The surface this antibody covered was mostly helical. One stretch of helix offered a glutamate and a lysine, and another offered an arginine, small alanines and serines, and a phenylalanine before running out into a loop. That surface belonged to our target, a bacterial four helix bundle protein.

Here is the target: MVYKFEKLEVWQKALDYADRIHEVADVLPSHEKYGLRSQITRAANSVALNIAEGSTSQSDDEQARFLGMAIRSLVETIACLHLIKRREYLSDPESLRDAYRASRPLFAQLQAFRSSLTGSDDSSVKEEQGLYDAEGDVPF

And here is the starting antibody Fv: VH: QVQLQESGPGLVKPSQTLSLTCSFSGFSLSTPGMGVGWIRQPSGKGLEWLAHIYFNDNKAYNPSLKSRLTISKDTSKNQVSLKITSVTAADTAVYFCARILVDTRTLDSWGQGTLVTVSS VL: DIQMTQSTSSLSASVGDRVTITCRASQSIDYLLNWYQQKPGKAVKLLIYWADNLESGVPSRFSGSGSGTDYTLTISSLQQEDFATYFCQQILTGYWTFGQGTKLEIK

Structure prediction before any mutation:
Amino acid sequence: MVYKFEKLEVWQKALDYADRIHEVADVLPSHEKYGLRSQITRAANSVALNIAEGSTSQSDDEQARFLGMAIRSLVETIACLHLIKRREYLSDPESLRDAYRASRPLFAQLQAFRSSLTGSDDSSVKEEQGLYDAEGDVPF
Amino acid sequence: QVQLQESGPGLVKPSQTLSLTCSFSGFSLSTPGMGVGWIRQPSGKGLEWLAHIYFNDNKAYNPSLKSRLTISKDTSKNQVSLKITSVTAADTAVYFCARILVDTRTLDSWGQGTLVTVSS
Amino acid sequence: DIQMTQSTSSLSASVGDRVTITCRASQSIDYLLNWYQQKPGKAVKLLIYWADNLESGVPSRFSGSGSGTDYTLTISSLQQEDFATYFCQQILTGYWTFGQGTKLEIK
């Protein structure tokens, strides 16, 4: 017997994503311990935690709101990846690129799940298109 | 065990309304995260999604057919119905219903299909 | 609407061959693509979801890959029972579309 959220595919993917983010965070310099390292790991963990908390909601609208918070936490991690790249903390940025690649399907799936709960398929179609993807699969 | 079965009239005359019923077992549309969709396949051709309905009454229709389609559910009977108005020969196809897992948007269990022929 | 194109309508191969089936979307679909198998007289079967996740009970010789607009289904060592028609499906939008199908015939 397991909790409802443990069966959710998006939750499993969020855990995998958090692992990738922690791998990036583990190699950041010590002066970022309470800066970018703390911020990106907290945001990555929050993706999974918001999905789990939303699964106990009394209504679909409330669950959709928690999925919105998960999406915002995911976006925060992506912004942190850009900040890390610009500071050139990693001699080989492939782990940053791997984390970015993993974020795309997770983002799309969280949006799709949220849209399914809100009952707005016409709005869902417009919201489910990616933000912008005009240049390859990774911007850095 | 999830099972779905389509039922329909077999033969329909042009301009009439085609009514299809999907009867299913092993899940309920009162359960969050469940849906049922309708897909058709004309002979020797590909699959065309028609419509779906979710546990929360969220519905979507193929835009090219939207004015002719109505999907509804009867949760107490474990049934989903599809109506297609003003049928023509182009509506001759095998019609499938399938369960949708809403969080993954997968059609993870399909019925065997029912043939509907539109002929005068 | 997002158009899904399977450029090869029919493919012949021998048991043991590595087979790839391609699917192209008219715009980026962010890995939101499923693969299905249809055999005559059988219910359609889900194989792969989200481009590269293998559905439970599907043999490991099946795999999916791709990104953006271009996706592939690969059968690493073709078996007799893999003779079927394969369809891709985009699920990015609420208005789902399928590719035309690729019929895999055994030589």

Every structure was predicted, and every verdict on binding was inferred from those predictions, never measured. I'll mark heavy-chain residues H: and light-chain residues L:, leaving the target's unprefixed. Numbering is sequential along each chain. Each design was built on, and compared with, the best so far, the incumbent.

We begin with H:D103Q, in CDR-H3, which ranked far lower than the start. The aspartate had rested against Phe113. With glutamine, longer and uncharged, the antibody could not be placed reliably, so there were no new contacts to explain the drop.

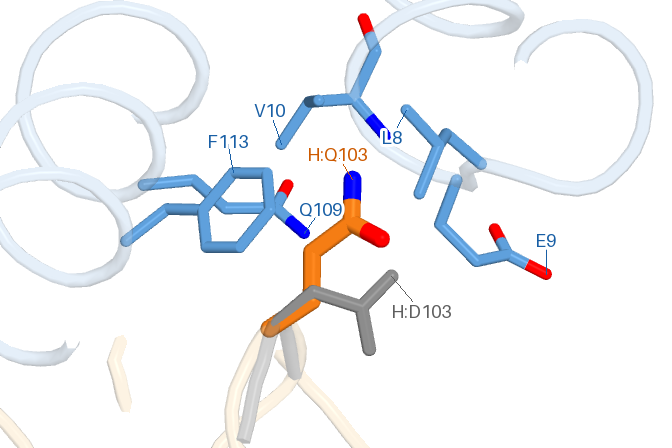
H:D103Q laid onto the earlier pose near Leu8, Glu9 and Phe113, with the old side chain gray, the new orange and target residues blue. The close-ups each come from a single predicted structure, whose polar contacts are dashed; the text follows the consensus of the predictions, so the two can differ.

The pair L:W50Q/L:Y95V was predicted to be strongly deleterious. In CDR-L2, L:Trp50 had spread across Glu9, Val10, Lys13 and Gln109, while L:Tyr95 in CDR-L3 only grazed Asp122. No trustworthy complex emerged. Losing the broad indole ring seemed the likelier cause, though the swaps were not separated.

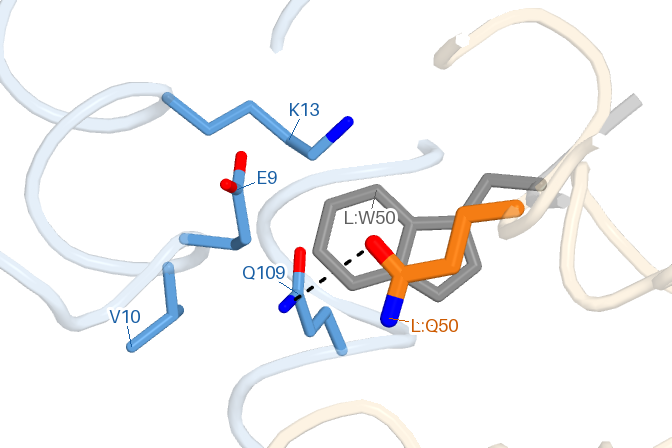
L:W50Q with Glu9, Val10, Lys13 and Gln109.

Next, L:Y31G in CDR-L1 was predicted to boost binding greatly, and it became the incumbent. The tyrosine had leaned on Pro105, whereas glycine made no lasting contact. Contacts alone did not explain the gain. Perhaps the ring had hindered the antibody's approach, or glycine let the loop relax.

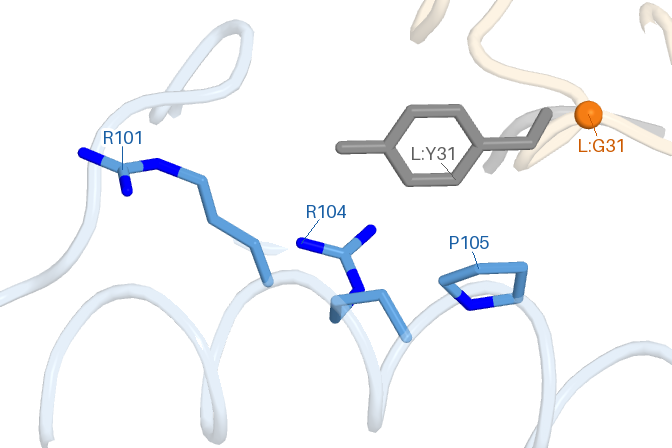
L:Y31G beside Arg101, Arg104 and Pro105.

On that background, H:D103Q/L:G94N ranked higher, and both swaps were carried forward. H:Asp103 had touched Leu8 and Phe113. Glutamine kept both, reached Glu9, and hydrogen-bonded to the backbone of Glu9 and Val10. In CDR-L3, L:Asn94 brushed Asp121, where glycine had made no steady contact. A neutral amide plausibly suited the neighborhood of acidic Glu9. But remember that the same glutamine had fared badly in the starting antibody, so its effect apparently depended on the light-chain changes.

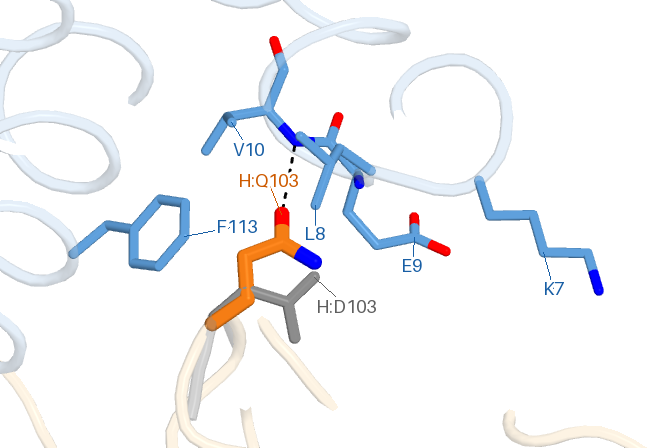
H:D103Q among Leu8, Glu9, Val10 and Phe113.

In CDR-H2, H:Y54Q was predicted to be neutral, and the incumbent stayed. A ring lying against Ser116 gave way to a hydrogen bond with that residue's backbone, while H:Asn56 lost its packing against Asp60. The gain and losses may have canceled.

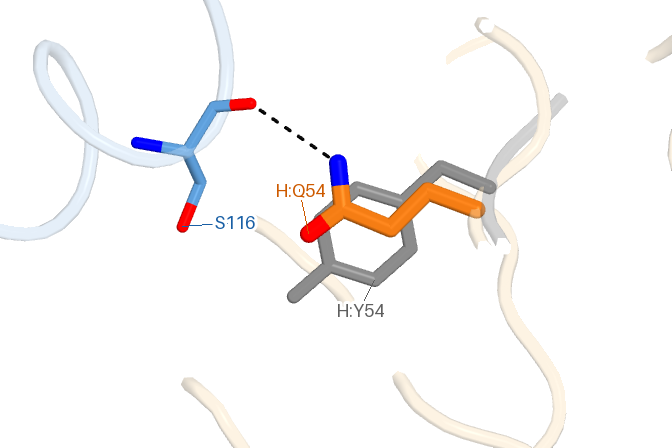
H:Y54Q next to Ser116.

With H:N56S/H:Q103D, the antibody was predicted to bind more weakly. H:Asn56 had pressed against Asp60 and hydrogen-bonded to it, but the shorter serine scarcely reached. Aspartate at H:103 retained Leu8 and Phe113 while giving up Glu9 and Val10. Either loss could have mattered.

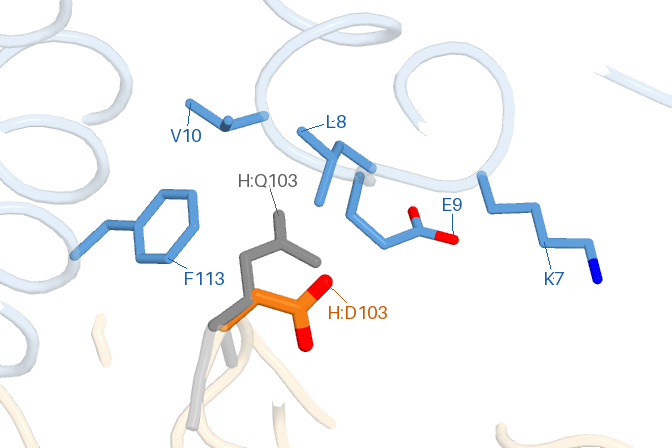
H:Q103D among Leu8, Glu9, Val10 and Phe113.

The single swap L:N94Y ranked far lower. Asparagine had only skimmed Asp121, yet with tyrosine there was no dependable binding position. I would infer that a bulky ring fitted poorly beside this target loop.

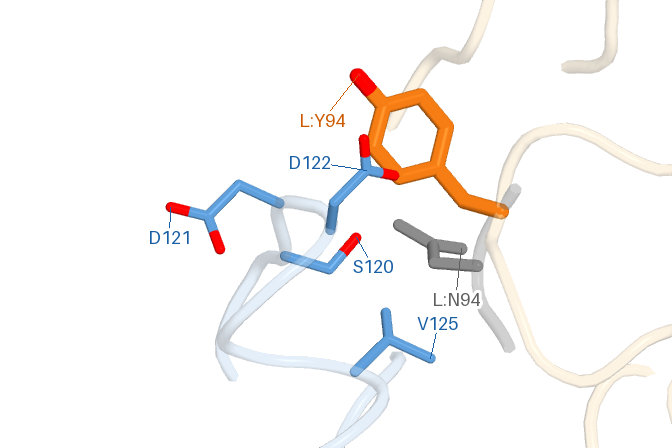
L:N94Y near Ser120, Asp121, Asp122 and Val125.

Then came H:Y54Q/L:Y95N, predicted to be harmless but no improvement, and not retained. H:Gln54 again traded packing on Ser116 for a backbone hydrogen bond. L:Tyr95 had been resting against Asp121, and asparagine let that contact go. Neither ring appeared essential here.

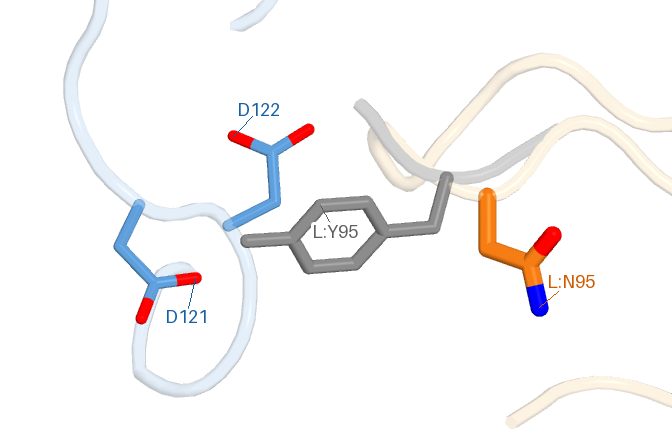
L:Y95N beside Asp121 and Asp122.

Back in CDR-H3, H:R105V was predicted to diminish binding sharply. Arginine had lain against Ala112, hydrogen-bonding to its backbone and to Ser115 and Ser116. Valine, short and nonpolar, held none of these. Backbone hydrogen bonds also vanished elsewhere, from H:Asn58 to Leu117 and from H:Gln103 to Glu9 and Val10, suggesting that the arginine had braced the wider interface.

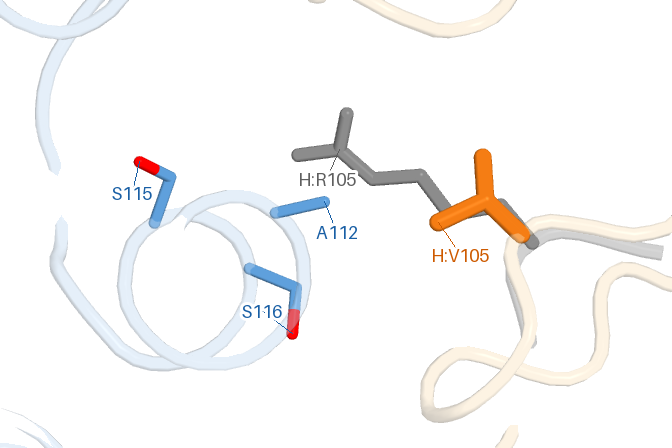
H:R105V with Ala112, Ser115 and Ser116.

For L:I29V/L:D30Y, in CDR-L1, the prediction was severely harmful. L:Ile29 had no stable target contact, but L:Asp30 had formed a salt bridge with Arg104, which tyrosine could not supply. The new complex was uncertain, and valine might also have altered the loop's shape.

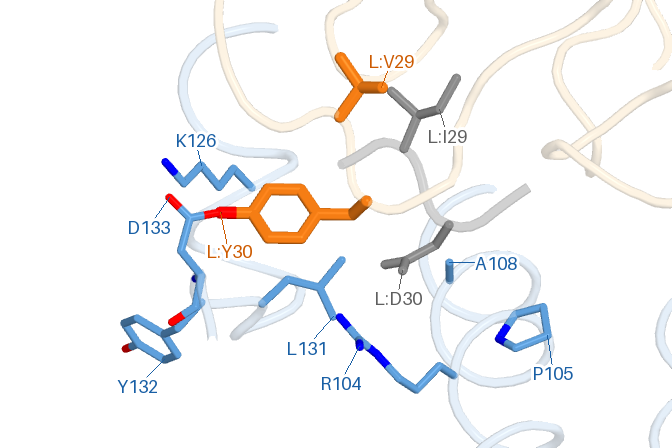
L:I29V/L:D30Y near Arg104, Pro105, Ala108 and Leu131.

L:Q27E/L:N53E ranked far lower than the incumbent. In CDR-L1, L:Gln27 had glanced off Lys126 and Asp133, and in CDR-L2, L:Asn53 had hydrogen-bonded to Lys13. You might expect glutamates to welcome those lysines, but no convincing arrangement appeared. Repulsion from target acids such as Glu9 and Asp133 was one possibility.

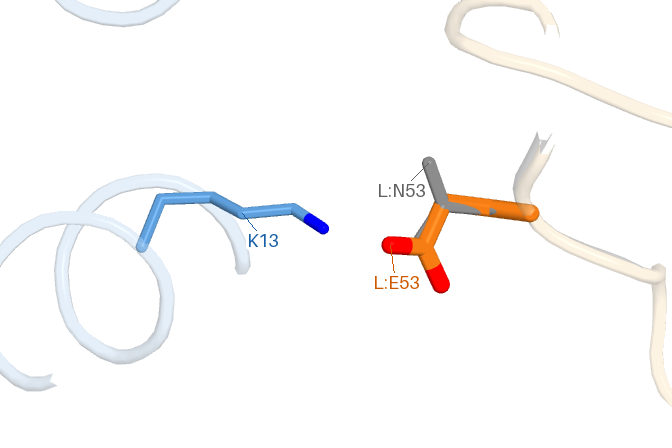
L:N53E laid onto the earlier pose beside Lys13.

The combination H:Q103G/L:S28Y was predicted to be highly deleterious. Glycine removed the side chain that had spanned Leu8, Glu9, Val10 and Phe113. Tyrosine added bulk in CDR-L1, where serine had lightly touched Arg104 and Asp133. With the docking unresolved, the blame could not be divided.

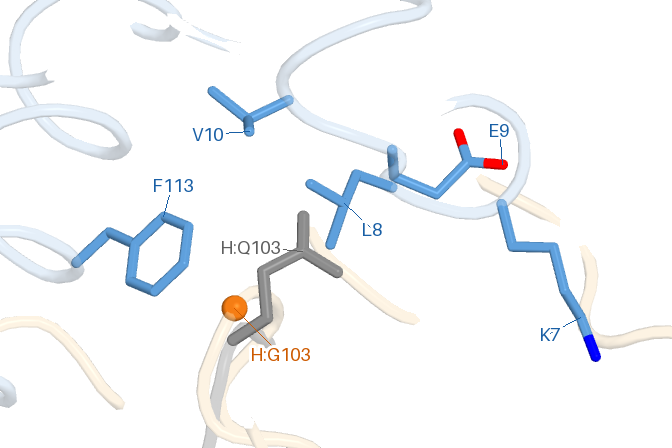
H:Q103G among Leu8, Glu9, Val10 and Phe113.

Two serines, H:T104S/L:N94S, gave a design predicted to bind much more weakly. In CDR-H3, H:Thr104 had sat against Glu9, and serine, a methyl group smaller, lost that contact. L:94 exchanged a faint touch on Asp121 for one on Asp122. The antibody shifted, and H:Gln103 gained packing against Val10, evidently too little to compensate.

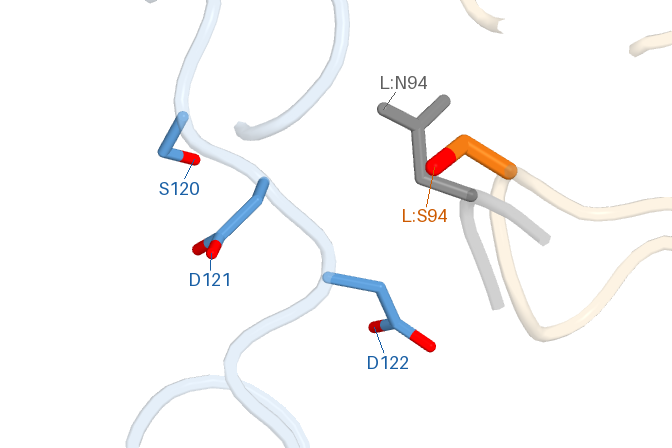
L:N94S near Ser120, Asp121 and Asp122.

H:Q103D/L:D30H ranked lower. Aspartate again forfeited the backbone hydrogen bonds to Glu9 and Val10, while histidine abandoned the Arg104 salt bridge and settled against Leu131. That new packing presumably could not repay the lost polar interactions.

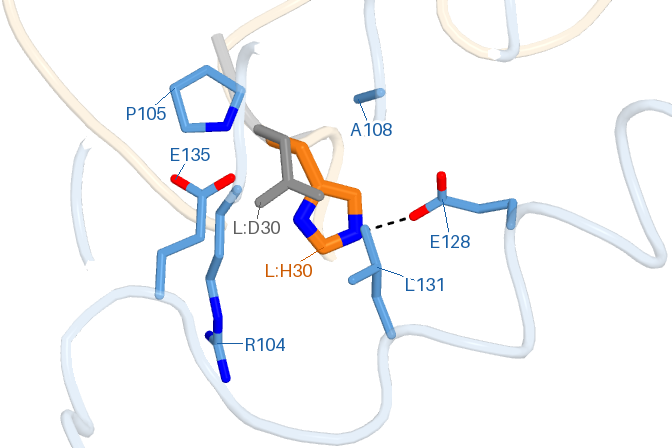
L:D30H with Arg104, Pro105 and Leu131.

L:N53E/L:L92Q was predicted to be very harmful. It replaced the asparagine bonded to Lys13 and a CDR-L3 leucine at the fringe of Ala108, Val125 and Gln129. The resulting structure was too doubtful to interpret. Both designs with L:Glu53 had fallen steeply, but each carried another swap, so the glutamate remained only a suspect.

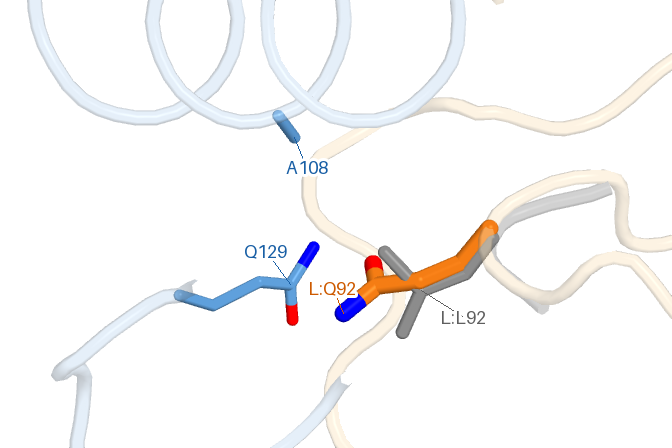
L:L92Q laid onto the earlier pose near Ala108 and Gln129.

H:G33L/L:Y49H was predicted to be beneficial and became the incumbent. In CDR-H1, glycine had made no steady contact, whereas leucine reached Phe113, a natural hydrophobic partner. In the light-chain framework, histidine preserved tyrosine's packing and hydrogen bond with Glu9. The new contact pointed toward leucine, although neither swap was tested alone.

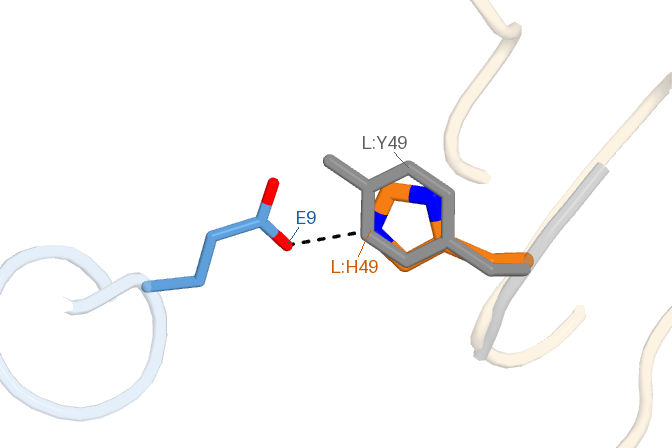
L:Y49H beside Glu9.

That design was the best overall. Carrying H:G33L/H:D103Q/L:Y31G/L:Y49H/L:G94N, it ranked far higher than the start and had a confidently predicted interface.

Here is its sequence: VH: QVQLQESGPGLVKPSQTLSLTCSFSGFSLSTPLMGVGWIRQPSGKGLEWLAHIYFNDNKAYNPSLKSRLTISKDTSKNQVSLKITSVTAADTAVYFCARILVQTRTLDSWGQGTLVTVSS VL: DIQMTQSTSSLSASVGDRVTITCRASQSIDGLLNWYQQKPGKAVKLLIHWADNLESGVPSRFSGSGSGTDYTLTISSLQQEDFATYFCQQILTNYWTFGQGTKLEIK

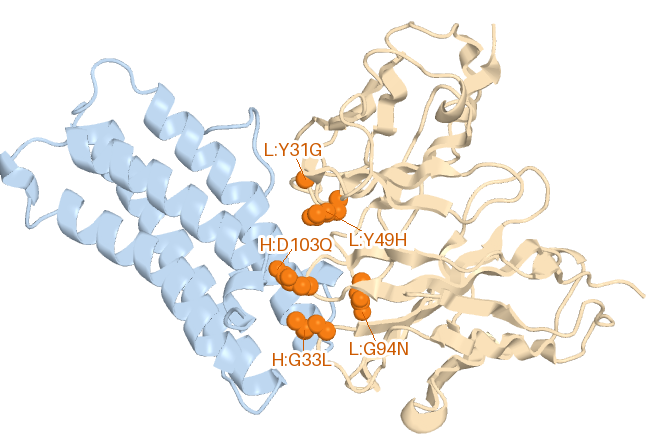
The whole final complex, with the target pale blue, the binder pale orange and side chains differing from the start as orange spheres.

So what did this target want? On the heavy chain, the predictions favored a long hydrogen-bond donor, H:Arg105, against Ala112, Ser115 and Ser116. With less direct evidence, they favored a neutral amide at H:103 for the backbone of Glu9 and Val10, given the accompanying light-chain swaps, along with threonine at H:104, asparagine at H:56 for Asp60, and a hydrophobe at H:33 for Phe113. On the light chain, the preferred designs kept a broad aromatic at L:50, an acid at L:30 for Arg104, and hydrogen-bonding partners at L:49 and L:53 for Glu9 and Lys13. H:54 and L:95 tolerated amides in place of rings.

The clearest things to avoid, by these predictions, were tyrosine in place of glycine at L:31, tyrosine at L:94, and valine at H:105, with glutamate at L:53 also under suspicion.